Designing a minibinder against an Mth938-like domain-containing protein

The target, from Hyphomicrobiales: MSHRGSILATPSGVRKWPVTSFAEVTEDSLRPVIDEAGTIDFLLVGTGPDIAFFPPALREALKAAGITVEAMATGAAARTYNVLVAEERRVAAALIAVD

The starting binder, 94 residues long: DEGRSRLKLLIRGMEYFLANPNEKKLAIPQLKEILKQAKEAGVSERVIRVFEELIRDFIEVYKSKDVEEYKRKLRKLIEKGKRLYEKEFGRPFR

Predicted starting complex, target first:
């Protein structure tokens, strides 16, 4: 269980996210989210075991694509994502694995 | 506790802008967004007033004449924020 990697969940599906820590997050690492921007209002970012401040320039890039970012600890992000998907909200999740 | 984690996030944001003064033009809108999301999450009015006080103080720090004054004032504001966090929640800031 602790060997599972980080994941990206977008309207088109769930996939492995080749990012192992929040410090590695970049616009390129979030490219699949940006590519689906027309279908996403919110990106829930799970920053790991504790909340971390999302890089301001990257937040602005996502906002320019119409995507609002909400950062939180990964467990909270996963739970919130599941609720919002069940409510048919236009949401994506980028979840840093917690070990 | 939504209020506690979100206030921690505000203080972490101020720390980011202390470490990255060249990005300070992005700060006020992003700190205000944290407040907006805290309100939407139902954070208590008592904690919301702490957010509002810290953001008002940051706006004054933003008006600093140079980067040294900005950093000096922002360090003091961050320490104030940590004291308010500890007073409000009875827990050390980490």
């Amino acid at each position: 269980m602790s060997h599972r990697g980080s994941i990206l969940a977008t309207p088109s599906g769930v996939r492995k996210w080749p990012v192992t820590s929040f410090a590695e997050v970049t616009e390129d690492s979030l490219r699949p989210v940006i590519d689906e921007a027309g279908t996403i209002d919110f990106l829930l970012v799970g920053t790991g075991p504790d909340i971390a401040f999302f890089p301001p320039a990257l937040r602005e890039a996502l906002k320019a694509a119409g995507i609002t970012v909400e950062a939180m600890a990964t467990g909270a992000a996963a739970r919130t994502y599941n609720v919002l998907v069940a409510e048919e909200r236009r949401v994506a999740a980028a979840l840093i694995a917690v070990d | 506790d939504e209020g506690r984690s979100r206030l921690k996030l505000l203080i972490r944001g101020m720390e980011y802008f202390l470490a990255n003064p060249n990005e300070k033009k992005l700060a006020i809108p992003q700190l205000k967004e944290i407040l907006k999301q805290a309100k939407e999450a139902g954070v208590s009015e008592r904690v919301i007033r702490v957010f509002e006080e810290l953001i008002r103080d940051f706006i004054e720090v933003y008006k600093s004449k140079d980067v040294e004054e900005y950093k000096r004032k922002l360090r003091k504001l961050i320490e104030k924020g940590k004291r308010l966090y500890e007073k409000e929640f009875g827990r050390p800031f980490r």

The site comprised target loop residues I51, A52, F53 and P55, helix residues P56, A57, R59 and E60, and strand residue E70. At the start, binder L9, Y16, F17 and I34 packed around target F53, while binder L26 and Q30 lay against the target helix. Binder R6 and K8 formed salt bridges with target E70 and D50, respectively, and binder Q37 also touched E70. All structures and outcomes here are unverified predictions from a structural model, not measurements.

Variant 1. F17L/L26Y changed a helix 1 phenylalanine that packed against target F53 and P56, and a loop leucine that lay on target P56 and E60. On the binder, this pair sent predicted binding sharply up from the starting design and became the running best. L17 only grazed F53 and P56, whereas Y26 added target A57 to the leucine's contacts. Binder E23 gained packing and a backbone hydrogen bond at A57, and binder Q30 shifted its packing from P56 to F53. The larger ring may have helped seat the loop on the target helix, but neither substitution was tested alone.

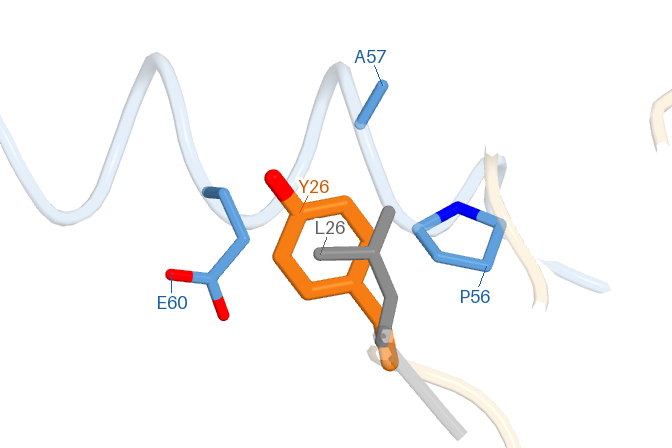
L26Y beside target P56, A57 and E60, with the old side chain in gray, the new one in orange and target residues in blue. Here and below, any dashes link polar atoms that lie close in one sampled model; the text counts only contacts that most of the models share.

Variant 2. Y16A/Q30L replaced a helix 1 tyrosine that covered target F53, P55 and P56, and a helix 2 glutamine that touched F53 and hydrogen-bonded to target R59 and the F54 backbone. The predicted effect on binding, judged against the running best, was a large reduction, and the pair was dropped. The model could not place the variant reliably. Alanine lacks a ring to lay against prolines and leucine cannot make side-chain hydrogen bonds, so either could have been responsible.

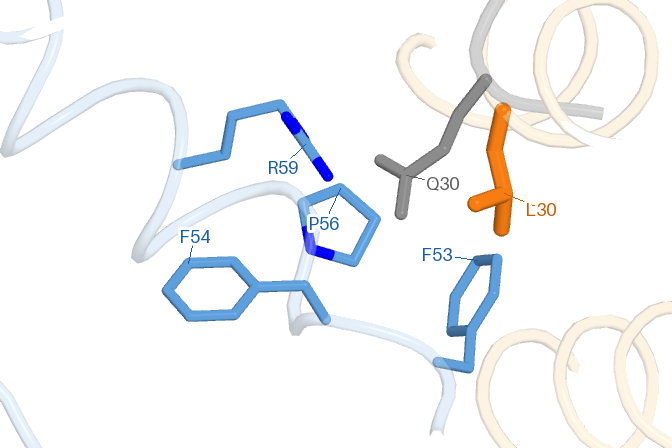
Q30L, overlaid on the earlier design's pose, with target F53, F54, P56 and R59.

Variant 3. L31M altered a helix 2 leucine that just brushed target F53. It amounted to a downgrade in predicted binding and was not kept. M31 held no lasting contact with the target. Compact, branched leucine probably fitted the edge of the F53 ring better than flexible methionine.

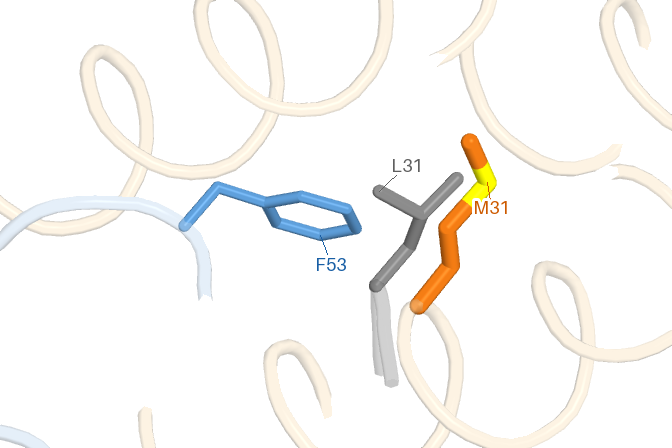
L31M near target F53.

Variant 4. L9Y/Y16W/E23K/Y26F changed binder L9, which packed on target I51, A52 and F53, along with Y16 over F53 and the prolines, E23 at A57, and Y26 on P56, A57 and E60. As modelled, the set was a heavy loss for binding, leaving the running best unchanged. No dependable binding position emerged. Larger rings at 9 and 16 may have crowded the target loop, although the charge reversal at 23 and the missing hydroxyl at 26 could also have mattered.

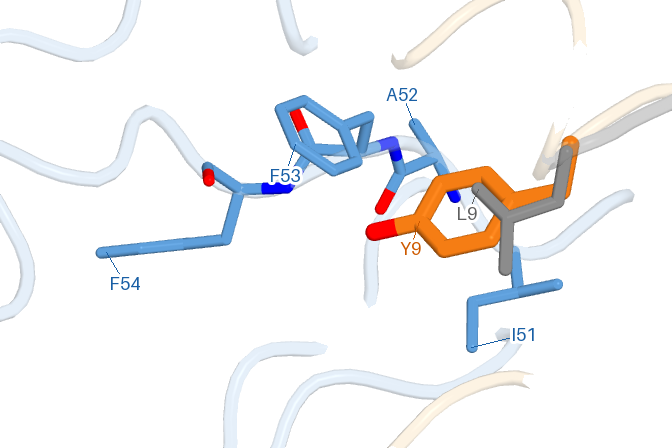
L9Y, overlaid on the earlier design's pose, with target I51, A52, F53 and F54.

Variant 5. E33L replaced a helix 2 glutamate that had no consistent target contact. With it, the target was predicted to be held more tightly, and the variant became the running best. L33 lightly touched target R59. Leucine can rest against the hydrocarbon stretch of an arginine, which may have extended the interface, though so light a contact is only a tentative explanation.

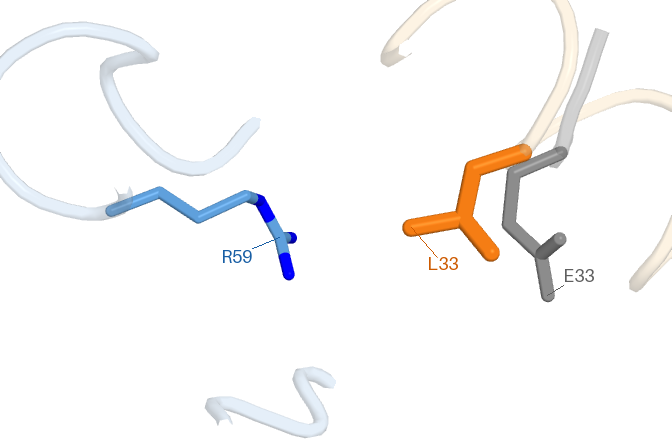
E33L beside target R59.

Variant 6. G13W put tryptophan in place of a helix 1 glycine that grazed target F53. Predicted binding fell steeply relative to the running best, and the substitution was discarded. The complex no longer had a credible arrangement. Position 13 lies between L9 and Y16 on the same helix face, where having no side chain probably left room for the target loop.

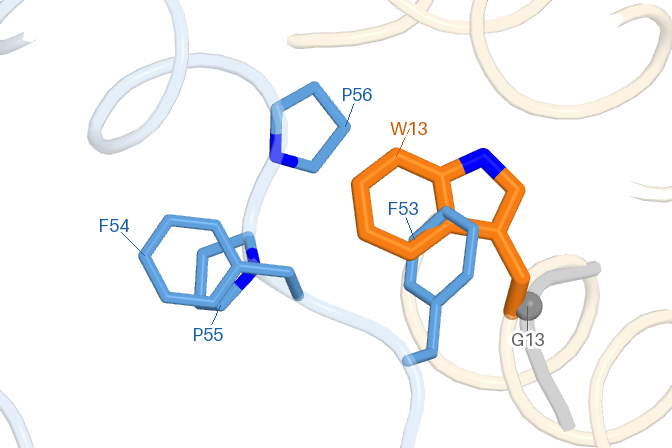
G13W, overlaid on the earlier design's pose, with target F53, F54, P55 and P56.

Variant 7. L17I swapped a helix 1 leucine, in light contact with target P56, for its isomer. The computed effect on binding was a reduction, so leucine stayed. I17 made no persistent target contact, and binder Q30 lost its hydrogen bond to the target F54 backbone. Branching closer to the main chain may have disturbed the local packing.

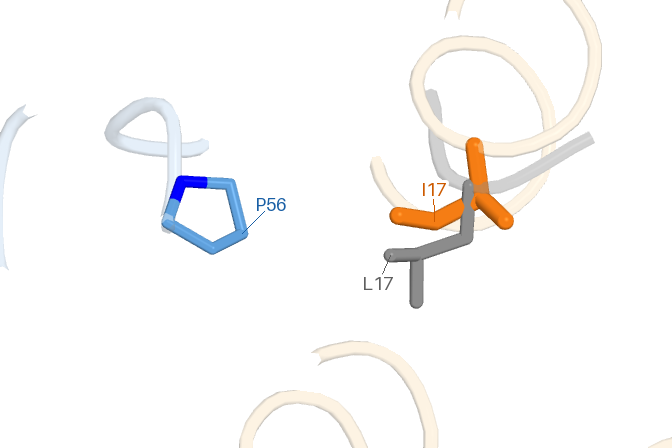
L17I near target P56.

Variant 8. R6K/L9Q/E23I/L31R changed binder R6, by then without a steady target partner, together with L9 on target I51, A52 and F53, E23 at A57, and L31 at the edge of F53. The combination was a major downgrade in expected binding and was set aside. Its placement on the target was uncertain. Polar side chains at 9 and 31 plausibly suited the hydrophobic patch poorly, and isoleucine at 23 offered no side-chain hydrogen bond, but these effects could not be separated.

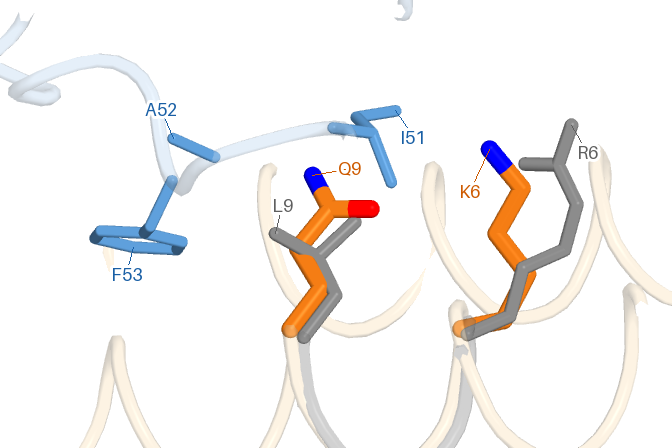
L9Q and R6K, overlaid on the earlier design's pose, with target I51, A52 and F53.

Variant 9. Y26D/L31Y replaced the binder's loop tyrosine on target P56, A57 and E60, and its leucine beside target F53. By the model's account, this was a severe loss for binding, and neither substitution went forward. The variant could not be positioned with confidence. Aspartate would have brought a negative charge near E60, while tyrosine may have been too bulky at 31.

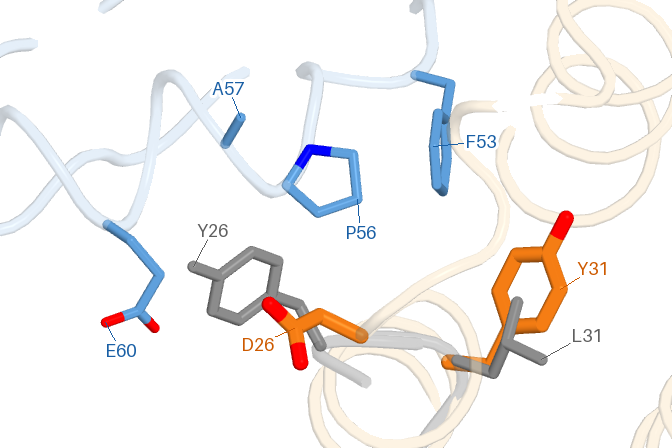
Y26D and L31Y with target F53, P56, A57 and E60.

Variant 10. E23D/Q30S/I34V/R46E changed four binder residues. E23 contacted target A57, Q30 packed on F53, P56 and R59 with hydrogen bonds to F54 and R59, helix 2 residue I34 lay on F53, and helix 3 residue R46 had no regular contact. The target was expected to be held more tightly, and this became the running best. D23 kept the A57 contacts and added P56. S30 packed on F53 and P56 without the glutamine's hydrogen bonds, V34 stayed on F53, and E46 remained off the target. Binder L31 and L33 settled onto F53 and R59, respectively, while Y26 retained only E60. Shorter side chains may have let helix 2 sit closer, though no single substitution could be credited.

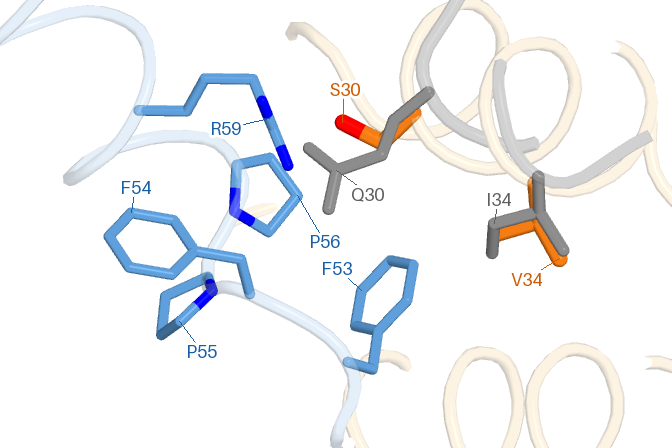
Q30S and I34V with target F53, F54, P55, P56 and R59.

Variant 11. L9R/G13L/Y16K/L17Y rebuilt the face of binder helix 1, where L9 and Y16 packed along the target loop, G13 skimmed F53, and L17 skimmed F53 and P56. Modelled binding dropped far below that of the running best, which was retained. No reliable complex was found. Two positive charges against a nonpolar surface, plus added bulk at 13 and 17, offered several possible causes.

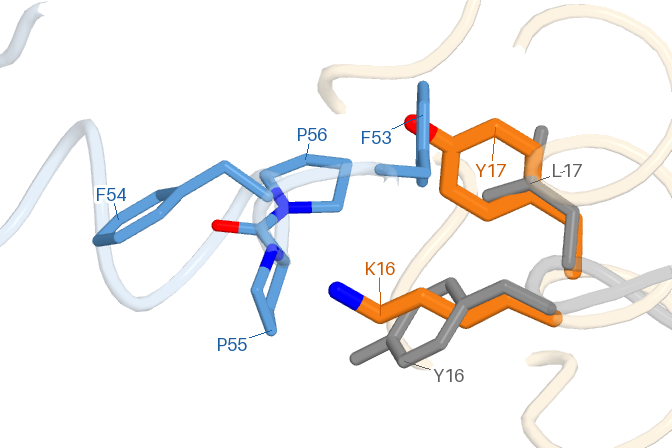
Y16K and L17Y, overlaid on the earlier design's pose, with target F53, F54, P55 and P56.

Variant 12. S5D/R6L/Y16R/V34F altered two helix 1 residues without stable target contacts, plus binder Y16 and V34, which both packed on target F53. The predicted effect on binding was a large reduction, and the set was rejected. The model settled on no trustworthy orientation. Arginine was probably a poor replacement for the ring at 16, and phenylalanine at 34 may have crowded F53.

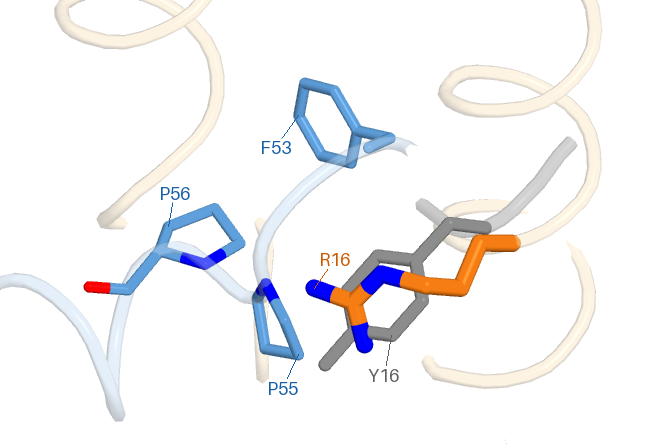
Y16R, overlaid on the earlier design's pose, with target F53, P55 and P56.

Variant 13. G13I/Y16H/Y26E/I78V changed binder G13 beside target F53, Y16 over F53, P55 and P56, Y26 against E60, and helix 4 residue I78, which had no steady contact. It was a steep downgrade in computed binding and was not adopted. Where the binder would sit was unresolved. Filling the gap at 13, a smaller and more polar ring at 16, or an acid facing E60 could each have contributed.

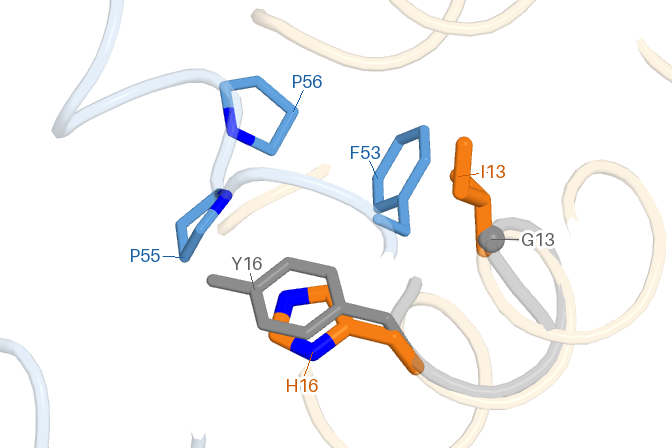
Y16H and G13I, overlaid on the earlier design's pose, with target F53, P55 and P56.

Variant 14. M14L/V67E changed residues in binder helices 1 and 4, neither in sustained contact with the target. For predicted binding it was a non-event, and the running best stood. The new side chains also stayed off the target, which probably explained the tolerance.

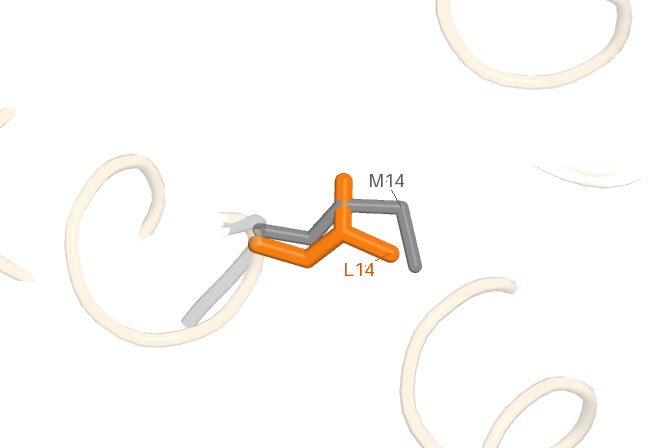
M14L, with no target residue close enough to be drawn.

Variant 15. F51M replaced a phenylalanine in binder helix 3 that had no consistent target contact. The target was predicted to be held about equally tightly, and the substitution was not carried forward. M51 likewise made no lasting contact, and presumably served as an adequate hydrophobic stand-in within the binder.

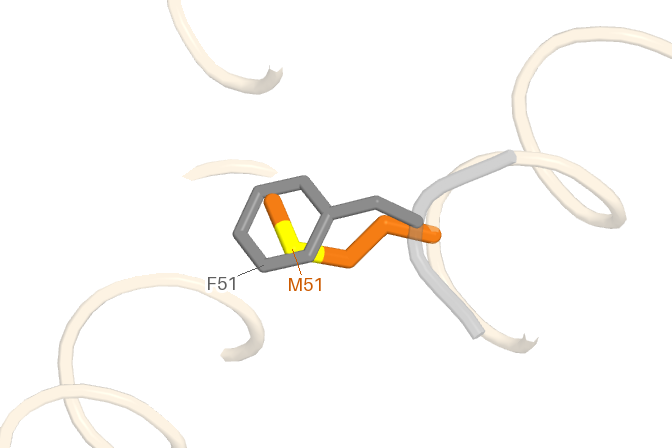
F51M, with no target residue near enough to be shown.

Variant 16. G13A/D23L/L31A/K73R changed binder G13 and L31 at target F53, D23 at target P56 and A57, and helix 4 residue K73, which had no steady partner. Predicted binding went sharply down, so the running best was kept. The binder took a different position, with A13 on target P56, L23 on target E27 and L58, and neither A31 nor R73 in steady contact. Losing the A57 hydrogen bond and the leucine on F53 may have unseated it, as might the added methyl at 13.

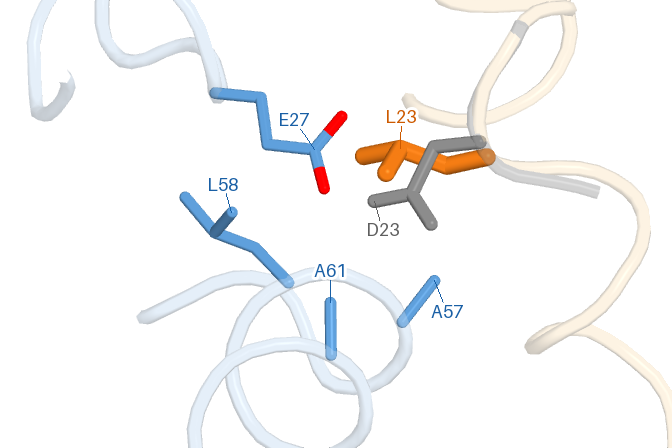
D23L, with the old binder overlaid on the new pose, beside target E27, A57, L58 and A61.

The best design overall was variant 10, which carried F17L/E23D/L26Y/Q30S/E33L/I34V/R46E. It had a confidently modelled interface and far better predicted binding than the start.

Its sequence: DEGRSRLKLLIRGMEYLLANPNDKKYAIPSLKLVLKQAKEAGVSEEVIRVFEELIRDFIEVYKSKDVEEYKRKLRKLIEKGKRLYEKEFGRPFR

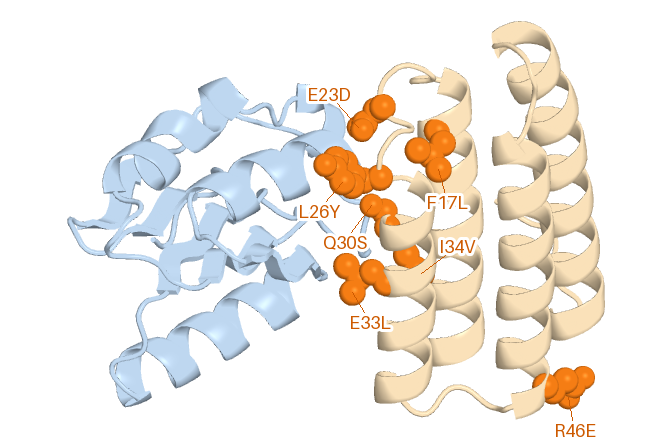
The whole final complex, with the target in pale blue, the binder in pale orange and side chains that differ from the start as orange spheres.

For this target, the predictions favored a close, mostly nonpolar fit around F53 and P56. Binder L9 covered target I51, A52 and F53, and binder Y16 spanned F53, P55 and P56. Every variant replacing either fared far worse, though always alongside other substitutions. Helix 2 did best with small side chains at 30 and 34, serine and valine, and with leucines at 31 against F53 and at 33 against R59. In the binder's loop, the favored residues were a short acid at 23, hydrogen-bonded to the target A57 backbone, and tyrosine at 26 against target E60. The starting salt bridges were absent from the final interface.

The predictions also favored keeping glycine at binder position 13 and leucine at 17. Single substitutions argued against tryptophan at 13, isoleucine at 17 and methionine at 31. Combined substitutions suggested, less directly, avoiding any side chain at 13, charge or extra bulk around target F53, acids at 26, and hydrophobic or basic residues at 23. The changes tried at binder positions 14, 51 and 67 made little predicted difference.